Nanobody variants against a phage late-transcription coactivator

Our target is a phage late-transcription coactivator: MPLQTQTSAEFFTKIQELVQETRLSYMDAVLHYCDQNGMEPETAAQLVNTKLKAQIREEAEELNFFPKTAKLPI

Our starting nanobody, numbered sequentially like the target, is: EVQLLESGGGLVQPGGSLRLSCAASGFSINTYASSWVRQAPGKGPEWVSGIIGIIGETYYAASVKGRFTISRDNSKNTLYLQMNSLRAEDTAVYYCARVIFSPGKAIYDPRGQGTLVTVSS

Folding the sequences together gives this model.
Amino acid sequence: MPLQTQTSAEFFTKIQELVQETRLSYMDAVLHYCDQNGMEPETAAQLVNTKLKAQIREEAEELNFFPKTAKLPI
Amino acid sequence: EVQLLESGGGLVQPGGSLRLSCAASGFSINTYASSWVRQAPGKGPEWVSGIIGIIGETYYAASVKGRFTISRDNSKNTLYLQMNSLRAEDTAVYYCARVIFSPGKAIYDPRGQGTLVTVSS
Repeated sequence: MPLQTQTSAEFFTKIQELVQETRLSYMDAVLHYCDQNGMEPETAAQLVNTKLKAQIREEAEELNFFPKTAKLPI
Repeated sequence: EVQLLESGGGLVQPGGSLRLSCAASGFSINTYASSWVRQAPGKGPEWVSGIIGIIGETYYAASVKGRFTISRDNSKNTLYLQMNSLRAEDTAVYYCARVIFSPGKAIYDPRGQGTLVTVSS
């Protein structure tokens, strides 16, 4: 496996900057970052710290990405 | 090509258990959000459970919370739904779906044939 030199704190900062610049969601910003840098999804998952998890969780809840009722959104 | 293959359905008595599987290809369940959706005969689709892959957070409809558990095996790129304490109203065809988050919405992308769960005495 390639040697990873990036800390999870550094990763969060880069994602935060990307969100601010692009207005992407935090989840989409992570995916965009992985695509642009050739980062494997497993590597990205290992770099997600507590703060980044909290942002993604808050986005999912605030934007109703999963419905609060049993019916799917239209 | 994105593919989803559901399995594990069958006939079970009320109070019984089943474990559904969803083998995914063409995308990573570790990165994308995934969901279980069901459709009972004569009704519209109903969301059951979801997982946000990159953070591992799980979510449940109120009707199944405490009875169903969503999980995954990243090495097999497979999503699971453990269903306990099954009731007649859980009878449905169960589908797994990739969930794509866009600003302000989630897009559900079910691609499989589904697996039938029948709960009957």

The structures and outcomes I describe are computed rather than measured, so real binding may differ.

We begin with F101M, in the binder's CDR3, and the predicted verdict is unchanged binding. Phenylalanine lies against target M27, F65 and F66, while methionine trades F66 for L63. Another large hydrophobic side chain apparently serves here. The starting design remains the current lead.

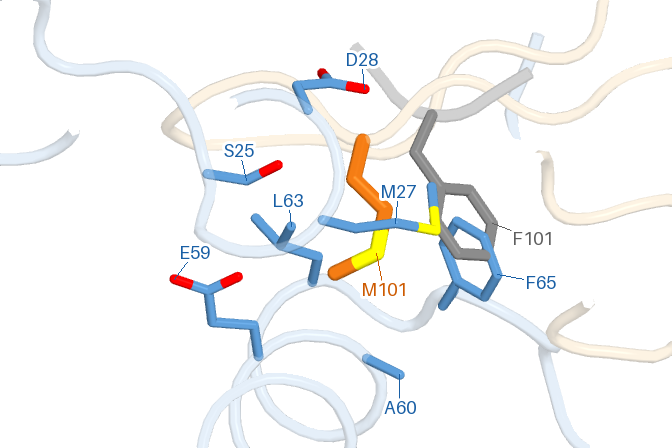
F101M, with the old side chain gray, the new one orange and target residues, including M27, L63 and F65, blue. Each close-up shows one of several predicted models, with close polar atoms joined by dashes; the description keeps to bonds found in a majority of the models.

Next is Y108F, also in CDR3, and the modelled outcome for target engagement is no change. Removing the hydroxyl costs a hydrogen bond to the backbone of target F65, and the ring leaves target L72. Neither interaction seems essential. We keep tyrosine.

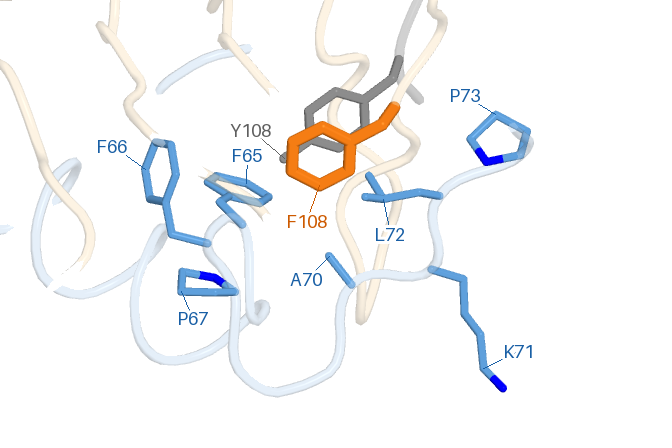
Y108F beside target F65, L72 and P73.

Against the current lead, S34G in CDR1 with I52V in CDR2 likely ties on predicted binding. Position 34 only grazes the target either way. Valine loosens isoleucine's contacts with target M27, I56 and F66, but binder A33 and I54 pick up M27 and I56 respectively, perhaps compensating. Neither change stays.

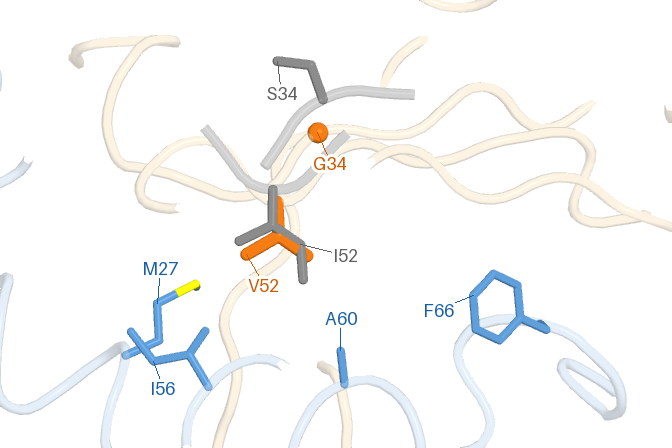
S34G and I52V, with target M27, I56, A60 and F66.

The verdict on S102Y, in CDR3, is unchanged predicted binding. Serine skims target D28 and F65, and tyrosine skims only D28, so the ring seems to find nothing to settle against. Serine stays.

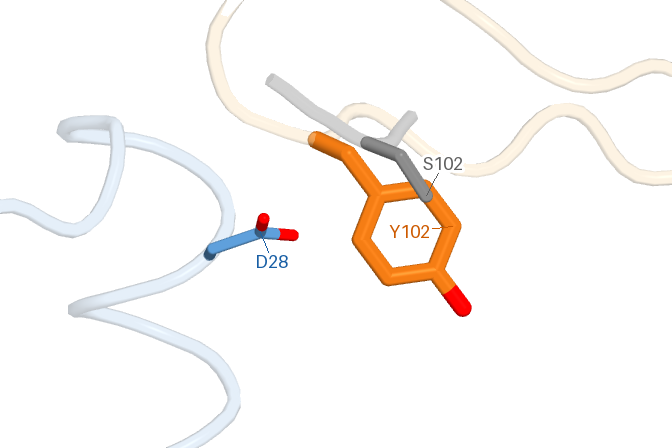
S102Y near target D28.

For A106L, in CDR3, the expected outcome is improved engagement. Alanine rests on target F65, and the longer leucine reaches L63 as well. Binder A33, I52 and Y59 also close in on F65, although contacts with target F66 and L72 thin out. Fuller burial of this hydrophobic patch is a plausible reason, and this design becomes the current lead.

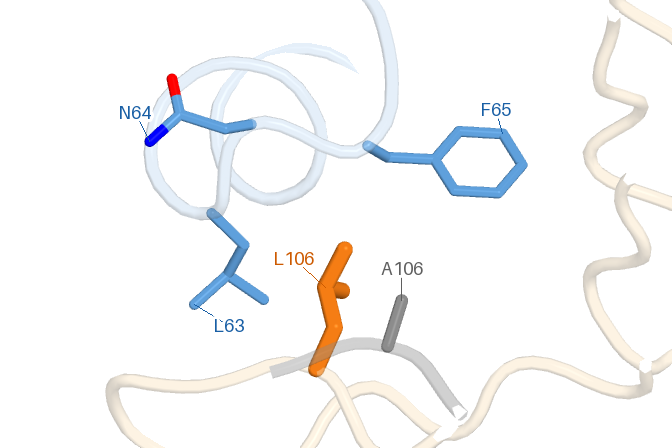
A106L with target L63, N64 and F65.

Against that lead, the CDR1 pair T31A and A33P likely wins on predicted binding, by a wide margin. Alanine keeps threonine's contact with target P41 but gives up target L31. Proline keeps target F65 and adds M27, while binder I54 moves from target A44 and A45 toward P41. Proline may both fill space and stiffen the loop, but we cannot divide the credit. Both changes join A106L in the current lead.

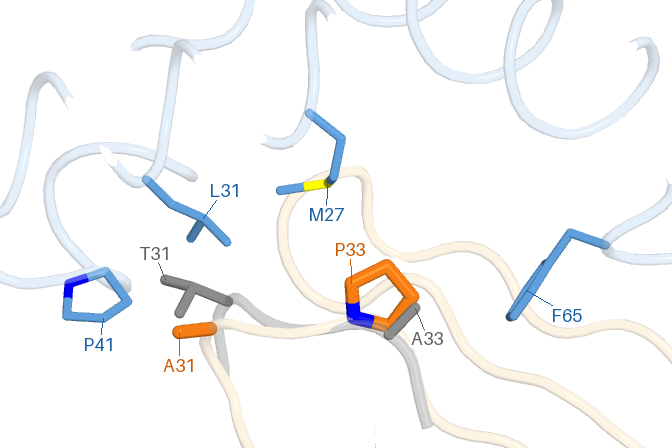
T31A and A33P among target M27, L31, P41 and F65.

The computed verdict on S28E, in CDR1, is unchanged binding. Glutamate leans on target P41, which serine only brushed, but brings its negative charge near target E40. Packing and repulsion may cancel, and we keep serine.

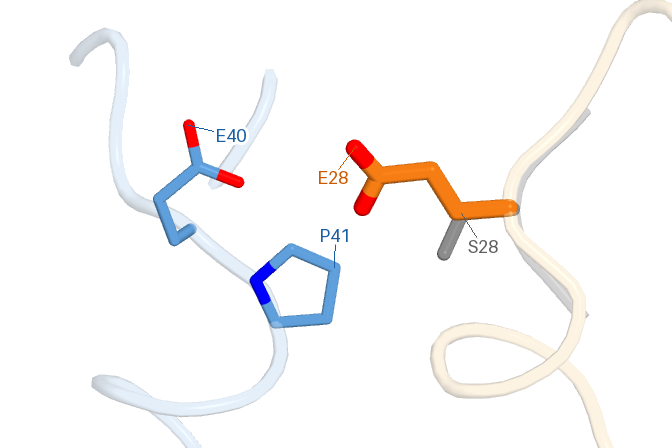
S28E beside target E40 and P41.

With I100E, in CDR3, the predicted outcome is a loss of engagement. Isoleucine just reaches target D28, whereas glutamate makes no lasting contact. So faint a contact explains little, though an acid may be unwelcome near that aspartate. Isoleucine stays.

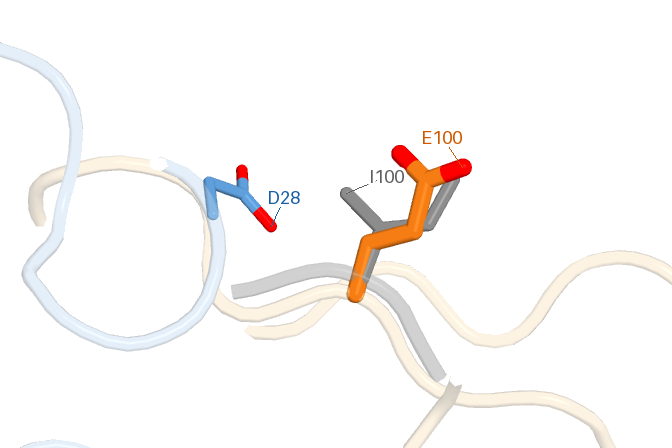
I100E near target D28.

Set against the current lead, A31F with Y32M, both in CDR1, likely loses heavily on modelled binding. Alanine met only target P41, while phenylalanine also covers target M27, V30, L31 and A44. Methionine, like tyrosine, rests on target L31. These richer contacts do not explain the loss, though crowding or altered loop shape might. We drop both changes.

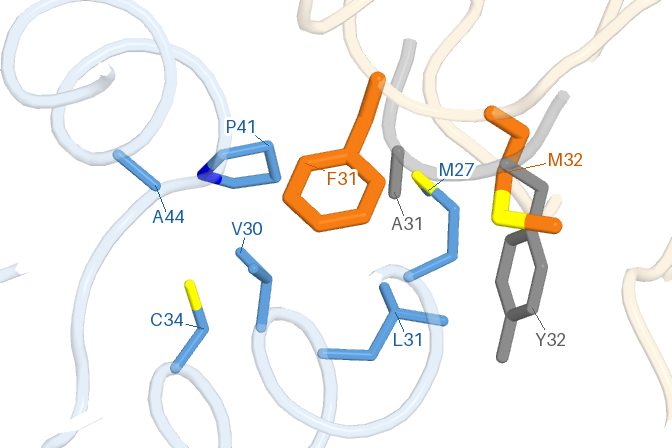
A31F and Y32M with target M27, V30, L31, P41 and A44.

For I51K in CDR2 with G104V in CDR3, the predicted verdict is unchanged binding. Before and after, position 51 only brushes target F65, and position 104 target L63. Such marginal contact may explain the tolerance. Neither change is kept.

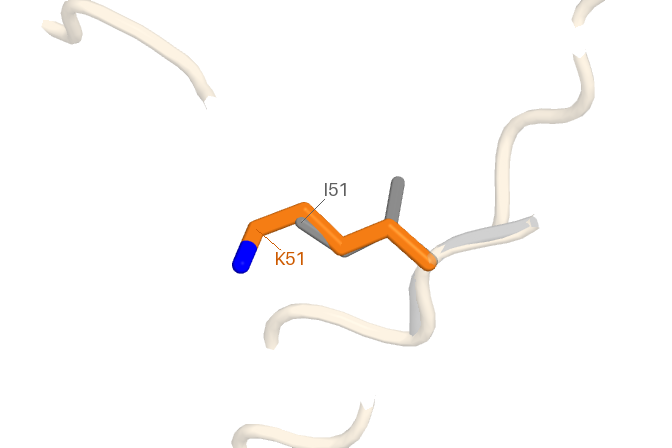
The binder's I51K change in close-up.

The expected outcome of I55L, in CDR2, is weaker engagement. Leucine preserves the backbone hydrogen bond to target K53 and the packing against K53 and I56, but lets go of target R57. These side chains are the same size, so isoleucine's branching probably fits this helix better. We keep it.

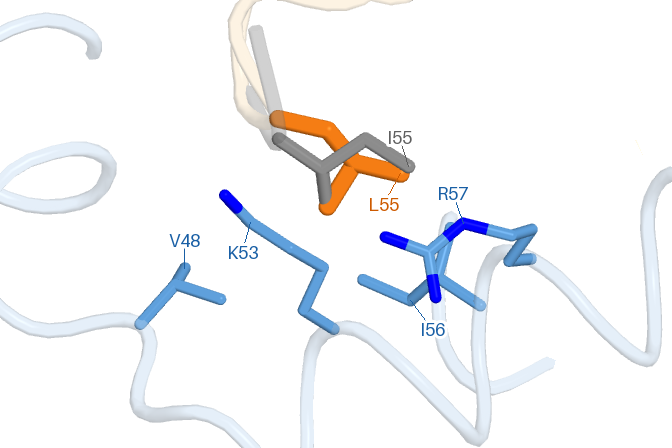
I55L against target K53, I56 and R57.

Compared with the current lead, Y32I in CDR1 with Y59M in CDR2 likely loses a great deal of predicted binding. Position 32 still meets target L31. Tyrosine 59 spanned target F65 and F66, while methionine holds only F66. Lost aromatic packing could matter, but so could replacing Y32, which also featured in an earlier large loss. Both tyrosines stay.

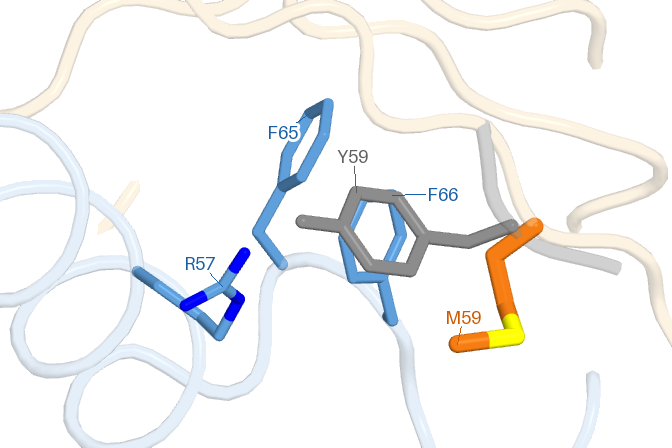
Y59M with target R57, F65 and F66.

The verdict on G53P, in CDR2, is improved predicted binding. Glycine has no persistent contact and proline merely grazes target A45, so contacts say little. Proline restricts the backbone, and may hold its neighbours I52, I54 and I55 ready to meet the target. The current lead now takes on G53P.

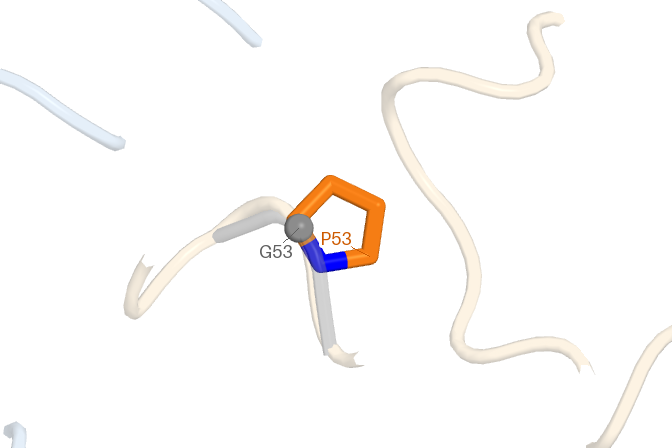
The binder's G53P change in close-up.

For N30G, in CDR1, the computed outcome is no change in engagement. Asparagine lies against target E42 and hydrogen bonds to it, while glycine only skims target P41. That bond may be worth little because water can replace it. Asparagine stays.

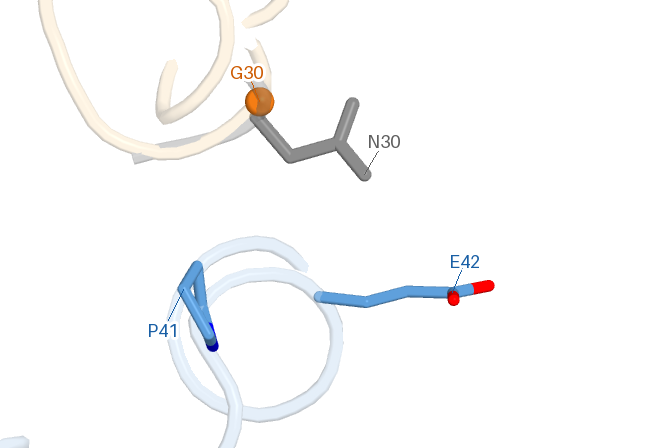
N30G beside target P41 and E42.

Against the current lead, G50V in CDR2 likely loses badly on predicted binding. Glycine lightly touches target F65; valine has no stable contact, and the nanobody shifts on the target. Binder P33 and I52 come off F65, and binder W47 loses its hydrogen bond to that residue's backbone, though contacts form with target A60 and L72. There seems to be no room for valine, so glycine stays.

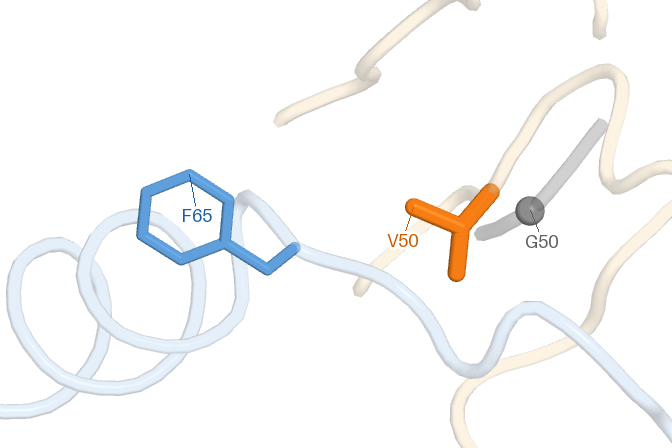
G50V near target F65.

The modelled verdict on P53N in CDR2 with F101Y in CDR3 is sharply reduced binding. Asparagine loses proline's slight touch on target A45. Phenylalanine sat among target M27, A60, L63 and F65, with a backbone hydrogen bond to target S25, and tyrosine retains only L63. Binder W47 also loses its hydrogen bond. A hydroxyl in a greasy site, a looser CDR2, or both could be responsible. Neither change is kept.

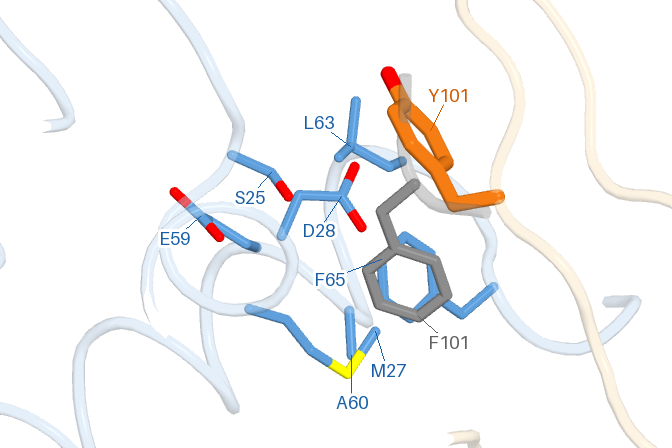
F101Y among target S25, M27, A60, L63 and F65.

For A31F with S35E, both in CDR1, the predicted outcome is unchanged engagement. Phenylalanine extends alanine's contact with target P41 to target L31, C34 and E40, and position 35 still only brushes target F65. So F31 can be tolerated, which casts suspicion on Y32M in the earlier pair, although the lead and the ring's placement differ here. The current lead stands.

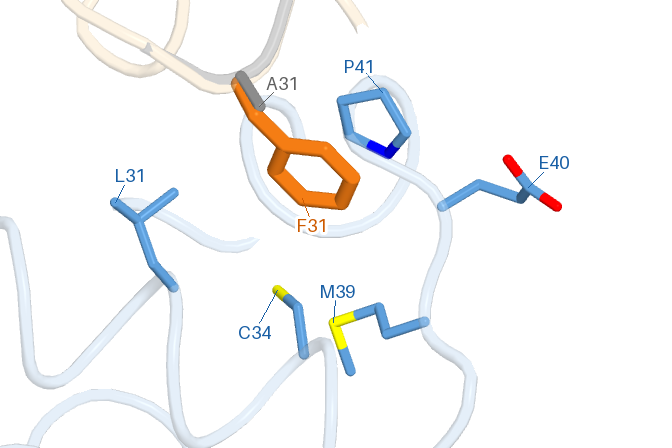
A31F with target L31, C34, E40 and P41.

Against the current lead, S102T in CDR3 likely ties on computed binding. Serine and threonine both scarcely reach target L63, which fits the indifference we saw with tyrosine. We keep serine.

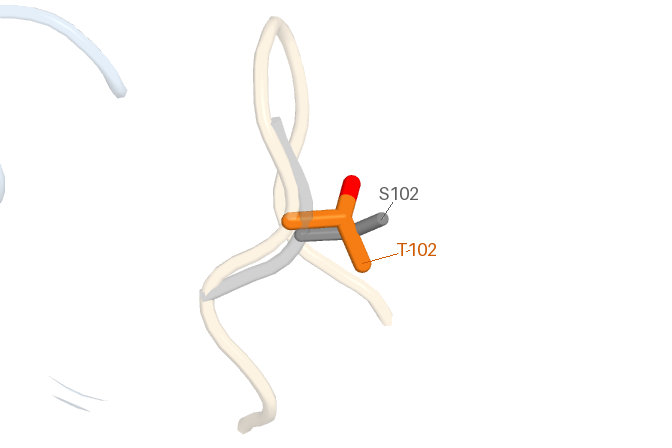
The binder's S102T change in close-up.

The best design overall carries T31A, A33P, G53P and A106L. It is predicted to bind far better than the start, with a confidently modelled interface, and its sequence is: EVQLLESGGGLVQPGGSLRLSCAASGFSINAYPSSWVRQAPGKGPEWVSGIIPIIGETYYAASVKGRFTISRDNSKNTLYLQMNSLRAEDTAVYYCARVIFSPGKLIYDPRGQGTLVTVSS

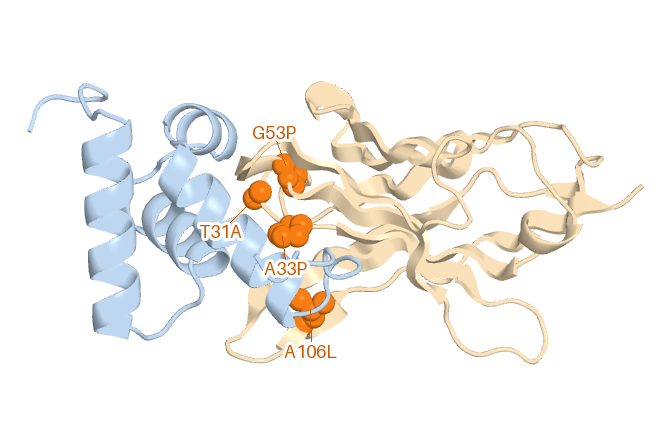
The whole final complex, with the target pale blue, the binder pale orange and the changed side chains as orange spheres.

So what does this target want? The predictions favor close hydrophobic cover of its M27, L63, F65 and F66. The binder supplies that with aromatic W47, Y59 and F101, together with nonpolar P33, I52, V99 and L106, where leucine does better than alanine. W47 and F101 add hydrogen bonds involving backbone atoms. Alongside, binder I54 covers target M27, V30 and P41, binder I55 fits the helix at target K53, I56 and R57, and binder E57 forms a salt bridge with R57.

In the binder's loops, the predictions favor proline at 53 and alanine at 31 paired with proline at 33, and they suggest keeping Y32 against target L31. They argue against bulk at 50, leucine at 55 and an acid at 100. Methionine at 59 and tyrosine at 101 are suspect too, though each appears only in a pair. The changes tried at peripheral positions such as 28, 30, 102 and 108 make little predicted difference, and extra contacts alone do not guarantee a better design.